The target is the sulfurtransferase TusA from Alphaproteobacteria: MADLEVDALGLLCPLPVLRLRKRMAPLPSGATVVLLADDPAAQIDVPHFCAEGGHEFLGVEGHAYSLRKG

The starting binder is an antibody Fv: VH: QVQLVQSGAEVKKPGSSVKVSCKASGYTFTYGLMSWVRQAPGQGLEYLGIISLYFGATNYNEKFKGRVTITADKSTSTAYMELSSLRSEDTAVYYCAREFSGRDGGHRSIDVWGQGTMVTVSS VL: DVVMTQSPLSLPVTLGQPASISCRSSQSLLNKNGSNYLYWFQQRPGQSPRRLIYKASTRDSGVPDRFSGSGSGTDFTLKISRVEAEDVGVYYCMQVWVLPFTFGQGTKLEIK

Predicted starting complex, target first:
């Protein structure tokens, strides 16, 4: 369903969001992305990344963080 | 050697604010999380909030309803917690703690706490 | 908020004997990857807290192997195989699964 899935399981802050940023950079506006991250810090880093980058945070289910590139 | 050194004890009047500093040394400051936790005399631990030092992302315990602000100054490797509209119930020891964080150059994350800062709120 | 409930709240133990502290959460802390997002802390009298265990069962560096953590989902246990005088203090569990992170009430361990 998502246009990109970024696997960052086992990685610790700041690495999950840094990988997310790198992997989604070439995607067009409107693309959907899922980050798989089990670091508890992703709960604060992903919403912040979305706000700072103009992306829409769509939510989290378990360790799967969903967003839409702005 | 990883250390967190906090500012000294403070005596405050109700309605004022307090800002506690937490200076880090012995590791790469931006690779980690800093939590703030308090402990009223004879009581348990209470979580106030957290900052992701690399991104500057914060999250606060809603119990404090916007009275808590957590910031960091990367140039001095110092985190801050400010609590406004102080009440006598805010009398506590305030701790900063580096919680489980990402590695920097292969170093493992270590749970490290500051020495605590006593804040006394009295008329 | 996730409620963390410890038992017992007071735990007198004879030197050299085992000790066991229970922690229960109001919701599961288990991730699909098999990790439980639970910490155990020790606070000796007059000192800052110290993390002993993360991910429910992994000891932090420098923590004696007489400390062990077990459990999954909602039920967790911290065990000390042989209590030493230096183990006196208050022990806290903490969930780090969902914000805001929350602590149990604490268990005061004393030598009787």
């Amino acid at each position: 369903m998502a246009d990109l899935e970024v696997d960052a399981l086992g990685l610790l802050c700041p690495l999950p969001v840094l990988r997310l940023r790198k992997r989604m950079a070439p995607l067009p506006s409107g693309a959907t992305v899922v980050l798989l991250a089990d670091d508890p810090a992703a709960q604060i880093d992903v919403p912040h990344f979305c706000a700072e980058g103009g992306h829409e945070f769509l939510g989290v289910e378990g360790h799967a963080y969903s967003l839409r590139k702005g | 050697q990883v250390q967190l050194v906090q500012s000294g004890a403070e005596v405050k009047k109700p309605g004022s604010s307090v800002k506690v500093s937490c200076k880090a040394s012995g590791y790469t400051f931006t690779y980690g999380l800093m939590s703030w936790v308090r402990q009223a005399p004879g009581q348990g631990l209470e979580y106030l909030g957290i900052i992701s030092l690399y991104f500057g992302a914060t999250n606060y315990n809603e119990k404090f309803k916007g009275r808590v602000t957590i910031t960091a100054d990367k140039s001095t490797s110092t985190a801050y917690m400010e609590l406004s509209s102080l009440r006598s119930e805010d009398t506590a020891v305030y701790y900063c703690a580096r919680e489980f964080s990402g590695r920097d150059g292969g170093h493992r994350s270590i749970d490290v706490w500051g020495q605590g800062t006593m804040v006394t709120v009295s008329s | 908020d996730v409620v963390m409930t410890q038992s017992p709240l007071s735990l007198p133990v004879t030197l050299g004997q085992p000790a066991s502290i229970s922690c229960r959460s109001s919701q599961s802390l288990l991730n699909k990857n098999g990790s439980n997002y639970l910490y155990w802390f020790q606070q000796r009298p007059g000192q800052s807290p110290r993390r002993l265990i993360y991910k429910a069962s992994t000891r932090d560096s420098g923590v004696p192997d007489r400390f062990s953590g077990s459990g999954s989902g909602t039920d967790f246990t911290l065990k000390i195989s042989r209590v030493e005088a230096e183990d006196v203090g208050v022990y806290y569990c903490m969930q780090v699964w969902v914000l805001p992170f929350t602590f149990g009430q604490g268990t005061k361990l004393e030598i009787k």

At the binding site, heavy CDR-H2 covers a hydrophobic target patch of P14, V17, L18 and I44, bordered by D45 and H48. The light chain meets D38, P40, Q43 and H63, while heavy CDR-H3 lies near the target's L12 loop.

Numbering is sequential along each chain. Binder residues are labelled heavy or light, and unlabelled ones are the target's. All structures and outcomes here are computed predictions, not measurements. Each variant is built from and compared with the reference, the best design so far.

## Variant 1

Problem: Heavy Y31 rests on P14, heavy L33 meets A41, and heavy S101 grazes L12. Can heavy Y31V/L33F/S101G out-bind the reference?

Solution: No, it is predicted to fall short. Phenylalanine keeps A41, but valine only brushes C13 and P14, as glycine does L12. Thinner packing on P14 may contribute.

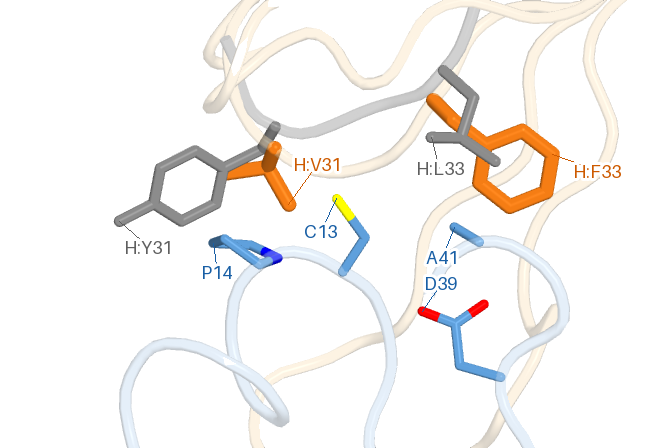
Heavy Y31V/L33F near target C13, P14, D39 and A41, with old side chains gray, new ones orange and target residues blue. Each close-up shows one of several predicted models, with close polar atoms joined by dashes; the text follows the consensus of the predictions, so the two can differ.

## Variant 2

Problem: Heavy F100 and heavy S109 have no stable target contact, and light V98 skims Q43. Heavy F100Y/S109V with light V98L: good idea or bad?

Solution: Neither, really. Predicted binding holds about steady. The replacements stay just as peripheral, which probably explains the tolerance, and the reference stands.

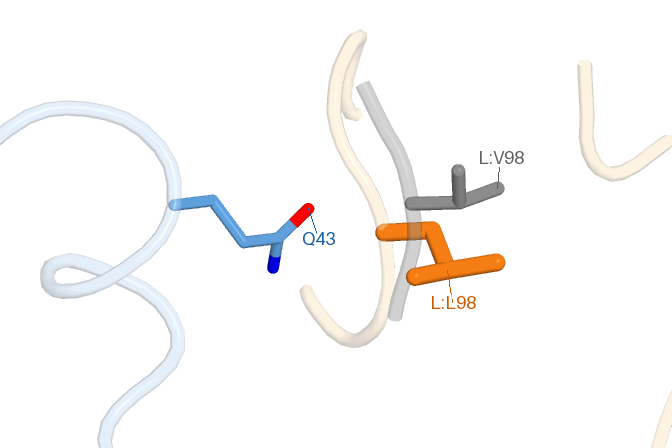
Light V98L beside target Q43.

## Variant 3

Problem: Heavy S52 touches I44 and hydrogen-bonds to D45, heavy Y54 covers P14 and L18, and light L99 holds Q43 and I44. Does heavy S52Y/Y54F with light L99V improve binding?

Solution: No, predicted binding declines sharply. No reliable pose emerges, though tyrosine may simply be too large for serine's spot.

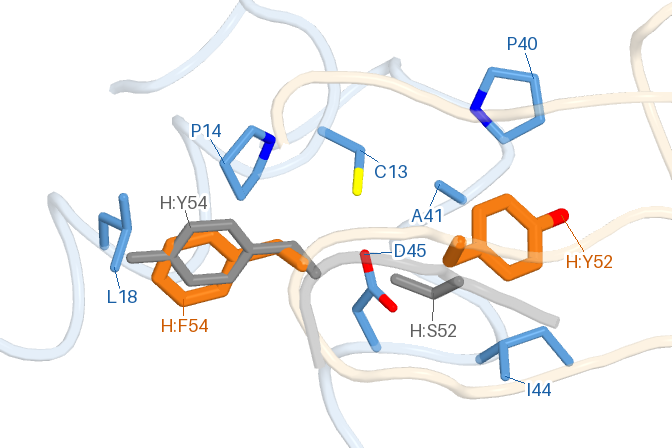
Heavy S52Y/Y54F with target P14, L18, I44 and D45.

## Variant 4

Problem: Heavy L33 sits against A41, and heavy S101 just reaches L12. Could heavy L33A/S101T cost the binder some grip?

Solution: Yes, the modelled grip loosens. Threonine gains backbone hydrogen bonds to L12 and C13, but alanine nearly loses A41. Heavy E99 also approaches D39, and repulsion between these acids may offset the gains.

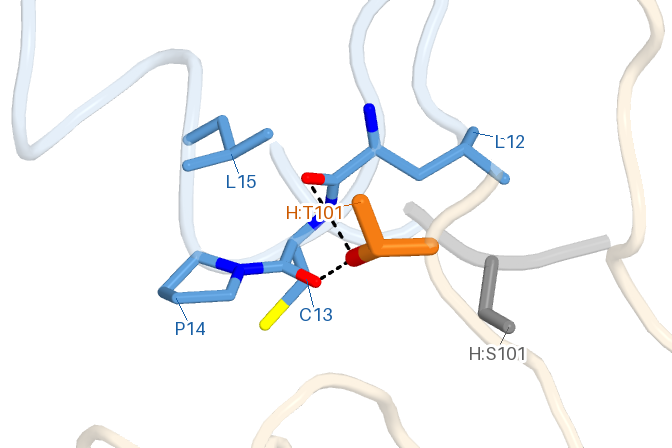
Heavy S101T near target L12, C13, P14 and L15, with the old binder laid onto the new pose.

## Variant 5

Problem: Heavy Y54 covers P14 and L18, light N33 hydrogen-bonds to D38, and light L99 holds Q43 and I44. Evaluate heavy Y54F with light N33P/L99I: better, worse or equivalent?

Solution: About equivalent in the prediction, so nothing carries forward. Phenylalanine keeps both partners, and isoleucine keeps I44 and the backbone bond to Q43. Proline loses D38, suggesting that this bond is dispensable here.

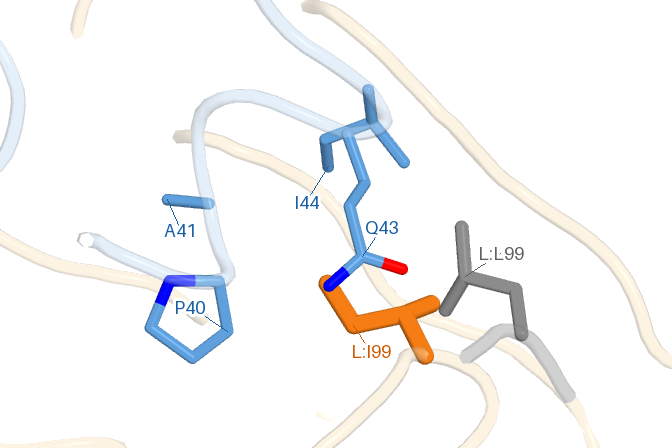
Light L99I near target P40, A41, Q43 and I44.

## Variant 6

Problem: Heavy A57 nestles against I44 and H48, and light N33 bonds to D38. Can heavy A57L with light N33Y out-bind the reference?

Solution: No, computed binding falls short. Leucine keeps both neighbours and tyrosine finds L9 and L36, but the pose shifts and heavy F55 loses L18. Added bulk may be displacing the binder.

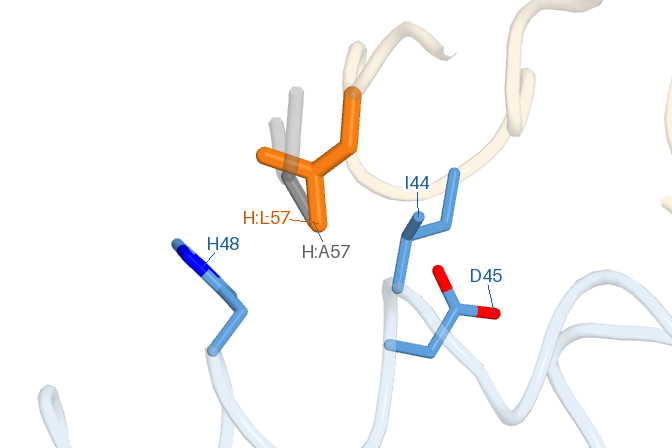
Heavy A57L beside target I44, D45 and H48.

## Variant 7

Problem: Heavy S52 meets I44 and D45, while heavy F100 has no lasting contact. Is heavy S52R/F100L a good idea?

Solution: Bad idea; predicted binding drops steeply. Arginine forms a salt bridge with D45, but heavy Y31 loses P14 and heavy Y54 loses P14 and L18. Accommodating the long side chain seems to cost more than the charge pair returns.

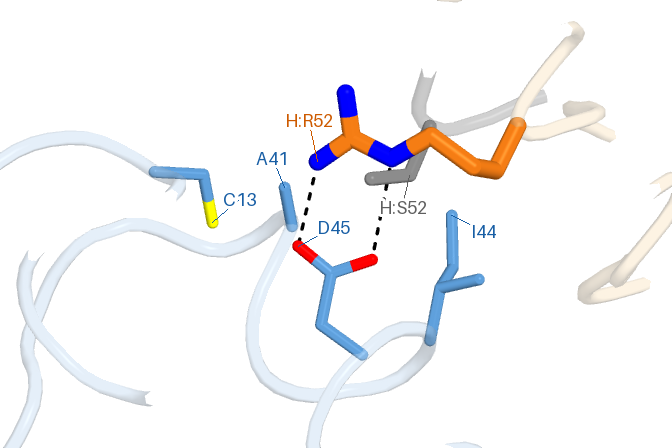
Heavy S52R near target C13, A41, I44 and D45.

## Variant 8

Problem: Heavy Y31 rests on P14, heavy S101 grazes L12, and light V98 skims Q43. Does heavy Y31M/S101Q with light V98Q improve on the reference?

Solution: Yes, predicted binding improves, and this becomes the reference. Methionine keeps P14, heavy Q101 packs against L12, and light W97 gains H63, while light Q98 stays peripheral. The longer reach toward L12 plausibly helps, though no mutation is tested alone.

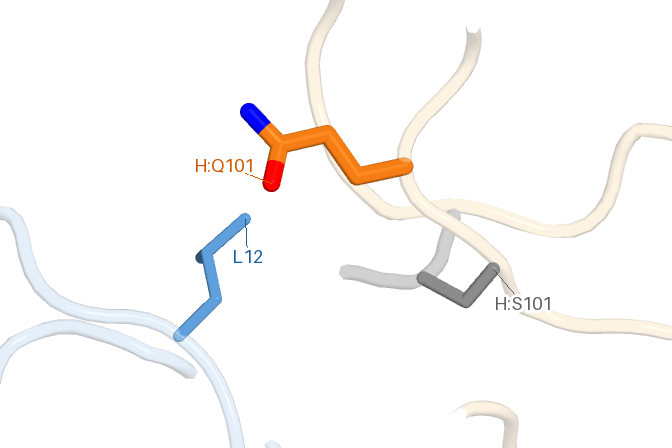
Heavy S101Q beside target L12, with the old binder laid onto the new pose.

## Variant 9

Problem: Heavy Y54 lies on P14 and L18, and heavy A57 on I44 and H48. Could heavy Y54F/A57V cost some grip?

Solution: Yes, the predicted grip loosens greatly. Both keep their partners, but the pose moves and heavy F55 loses L18. Since variant 5 tolerates heavy Y54F, the branched valine is the likelier cause.

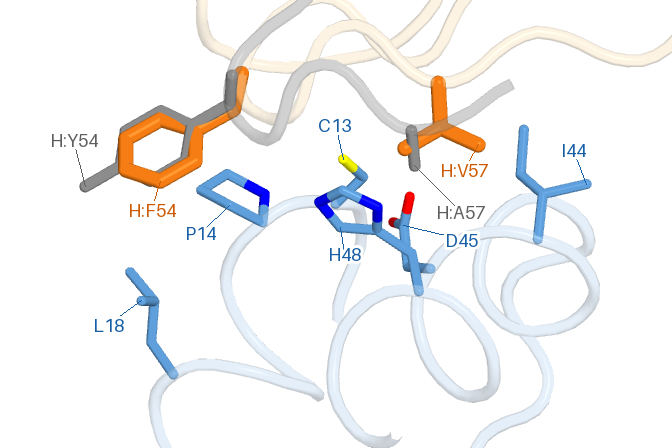
Heavy Y54F/A57V near target P14, L18, I44 and H48.

## Variant 10

Problem: Heavy A57 meets I44 and H48, light K32 brushes H63, and light V96 brushes P40 and Q43. Is heavy A57V with light K32R/V96T better, worse or equivalent?

Solution: A much worse binder, as modelled. The light replacements make only glancing contact. Valine keeps its neighbours, but heavy I50 loses I44 and heavy F55 loses L18, again suggesting crowding.

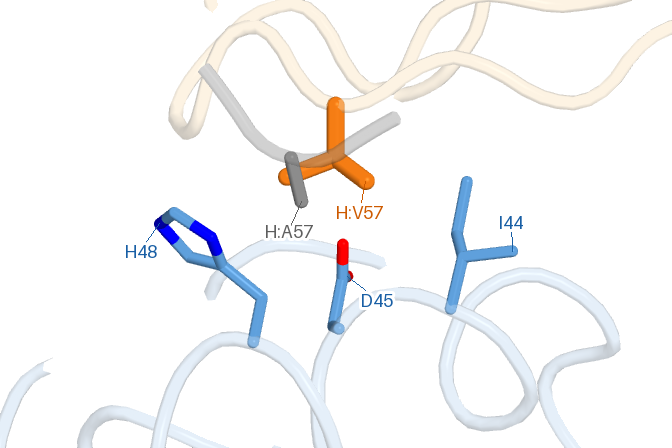
Heavy A57V beside target I44, D45 and H48.

## Variant 11

Problem: Heavy S52 bonds to D45, and light L99 to Q43. Heavy R108 touches L12, bonds to the C13 backbone and forms a salt bridge with D39. Can heavy S52G/R108E with light L99D out-bind the reference?

Solution: No, it is predicted to fall far short. There is no dependable pose to inspect, but two new acids probably suit this acidic surface poorly.

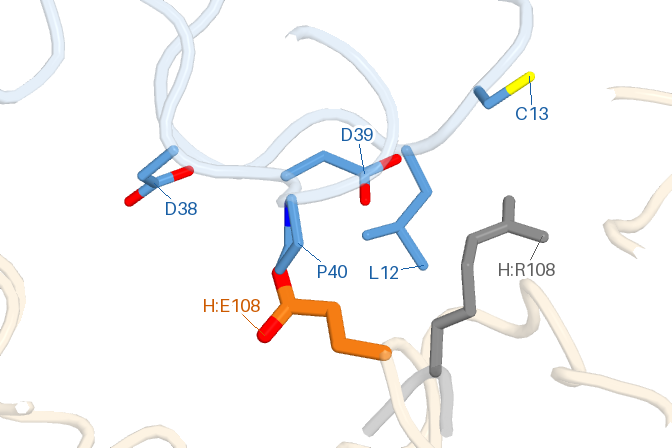
Heavy R108E near target L12, C13 and D39, with the variant laid onto the earlier design's pose.

## Variant 12

Problem: Heavy Y54 and heavy F55 share P14 and L18, the latter also reaching C13, V17 and D45. Light N31 hydrogen-bonds to D38 and H63. Heavy Y54R/F55Y with light N31P: good idea or bad?

Solution: Bad idea; computed binding plunges, and the pose is uncertain. More polar groups may suit the hydrophobic patch badly, and proline cannot replace asparagine's side-chain bonds.

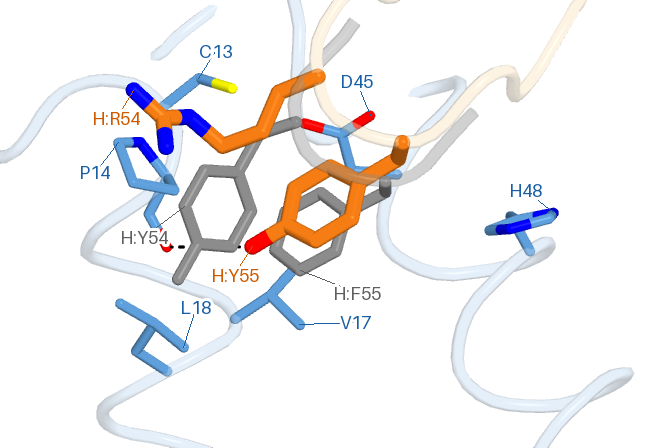
Heavy Y54R/F55Y with target P14, V17, L18 and D45.

## Variant 13

Problem: Light N31 bonds to D38 and H63, light V96 grazes P40 and Q43, and light F101 presses on P40. Does light N31F/V96T/F101L improve binding?

Solution: No, predicted binding declines. Light F31 covers L9, D38 and H63, and threonine engages P40 and Q43, but leucine makes no stable contact. Losing the ring against P40 may outweigh the additions.

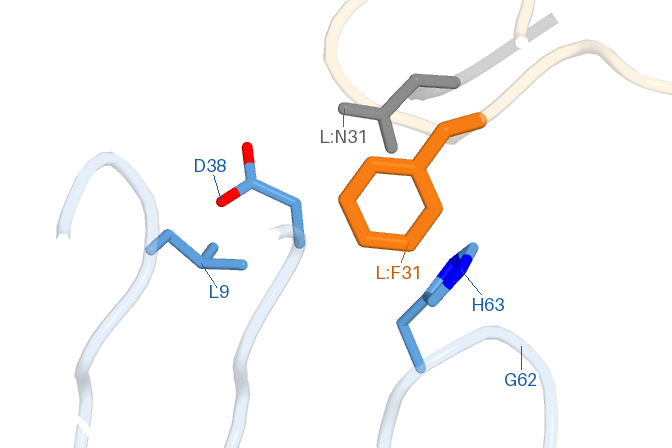
Light N31F near target L9, D38, G62 and H63.

## Variant 14

Problem: Heavy A57 touches I44 and H48, while heavy H107 has no consistent partner. Could heavy A57V/H107G cost some grip?

Solution: Yes, the modelled grip loosens. Valine keeps its contacts and glycine adds none. Heavy F55 leaves L18, as in every variant that enlarges heavy A57, which points to limited room there.

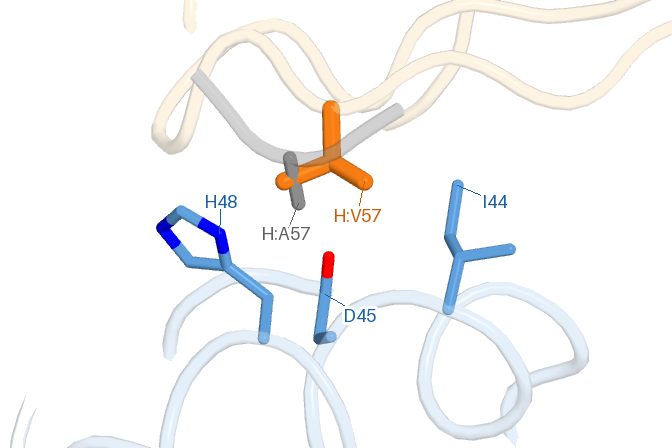
Heavy A57V with target I44, D45 and H48.

## Variant 15

Problem: Heavy L33 lies against C13 and A41, and light N31 bonds to D38 and H63. Evaluate heavy L33T with light N31F: better, worse or equivalent?

Solution: A better predicted binder, and the new reference. Threonine keeps C13, while phenylalanine covers L9, G62 and H63. The pose shifts, adding hydrogen bonds from heavy G32 and heavy Q101 to the backbones of C13 and L12. Broader packing and a closer fit to that loop may both help, but light N31F also appears in the unsuccessful variant 13, so credit stays with the pair.

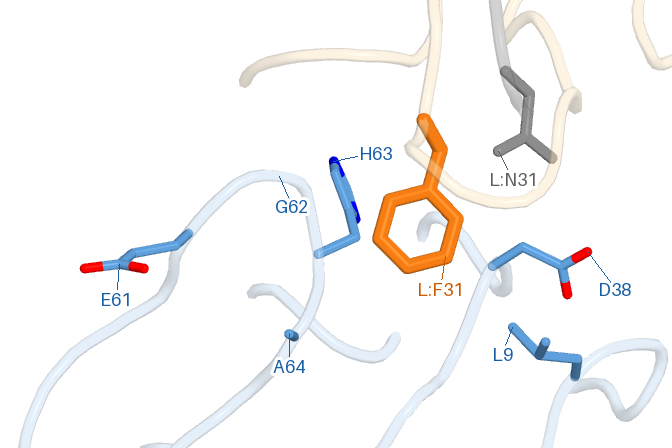
Light N31F near target L9, D38, E61, G62, H63 and A64.

## Variant 16

Problem: Heavy I50 and heavy N59 both lean on I44. Can heavy I50N/N59R out-bind the reference?

Solution: No, it falls far short in the prediction, with no trustworthy pose. Surrounding nonpolar I44 with more polarity and a charge is a likely reason.

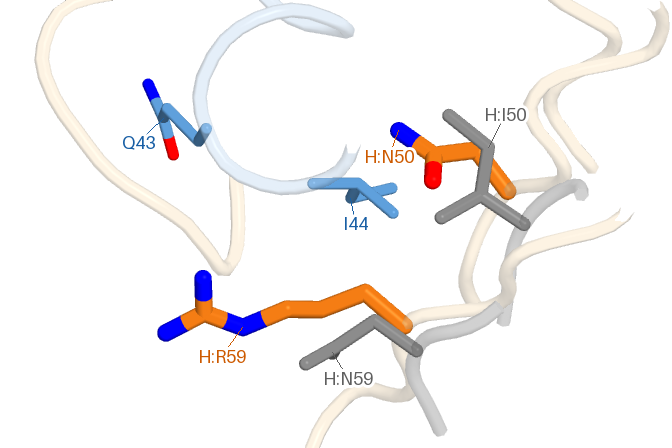
Heavy I50N/N59R with target Q43 and I44.

## Variant 17

Problem: Heavy F55 spans P14, V17, L18 and D45, and heavy F100 grazes L12. Is heavy F55H/F100W a good idea?

Solution: Bad idea; expected affinity drops sharply. Histidine contacts V17, D45 and H48 but gives up P14 and L18, while tryptophan still only skims L12. The smaller, polar histidine probably covers the patch poorly.

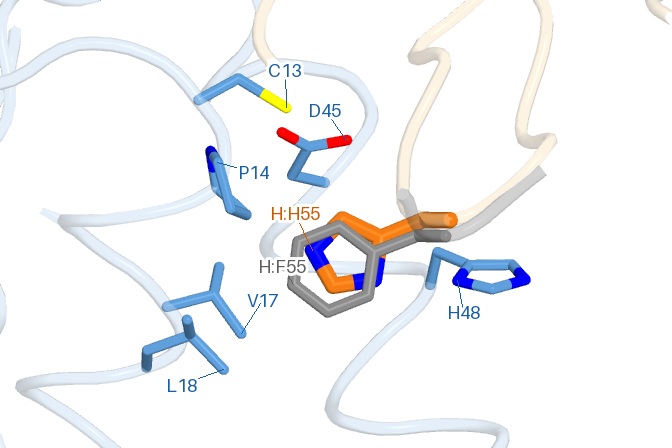
Heavy F55H near target P14, V17, L18, D45 and H48.

## Variant 18

Problem: Heavy H107 now rests on G10 and L11, and light V96 on P40. Does heavy H107G with light V96T improve binding?

Solution: No, predicted binding declines. Threonine keeps P40, but glycine loses both loop contacts and heavy I50 loses I44. That missing packing may explain the decline.

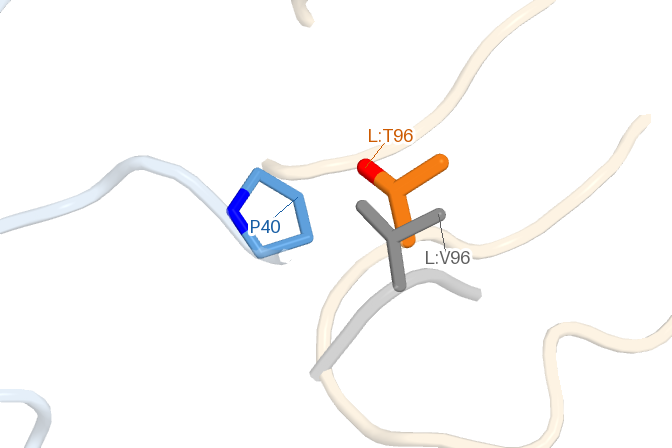
Light V96T beside target P40.

## What TusA wants from a binder

The best design is variant 15, predicted to bind far better than the start. It carries heavy Y31M/L33T/S101Q and light N31F/V98Q: VH: QVQLVQSGAEVKKPGSSVKVSCKASGYTFTMGTMSWVRQAPGQGLEYLGIISLYFGATNYNEKFKGRVTITADKSTSTAYMELSSLRSEDTAVYYCAREFQGRDGGHRSIDVWGQGTMVTVSS VL: DVVMTQSPLSLPVTLGQPASISCRSSQSLLFKNGSNYLYWFQQRPGQSPRRLIYKASTRDSGVPDRFSGSGSGTDFTLKISRVEAEDVGVYYCMQVWQLPFTFGQGTKLEIK

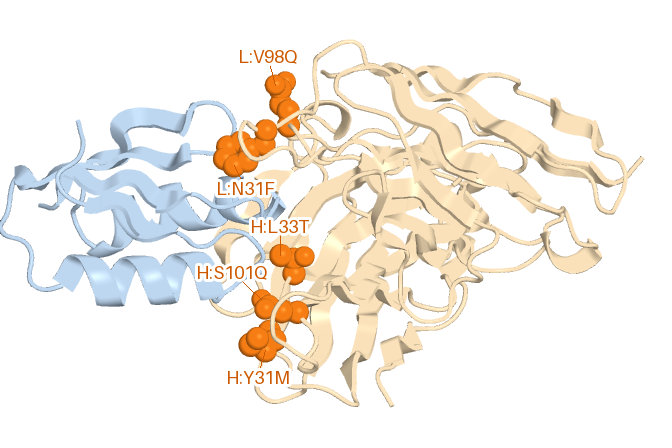
The final complex, with the target pale blue, the binder pale orange and side chains that differ from the start as orange spheres.

The predictions favor a hydrophobic centre, with aromatic heavy Y54 and heavy F55 over the P14 and L18 patch and heavy I50 against I44. Beside them, they favor small residues: heavy S52 bonding to D45, and heavy A57 tucked against I44 and H48.

Around this centre, the favored design engages the stretch from G10 to L15 through packing by heavy M31, T33, Q101 and H107, plus hydrogen bonds to the target backbone. Light F31 and light W97 put rings against G62 and H63, and light F101 puts one on P40. The light CDR-L3 backbone bonds to Q43, and light K55 pairs with D38.

Because the mutations come in groups, single-position lessons remain inferences. Still, the predictions argue against bulk at heavy 52 and 57, added polarity over the hydrophobic patch, new acids near D39, and trading established packing for a salt bridge.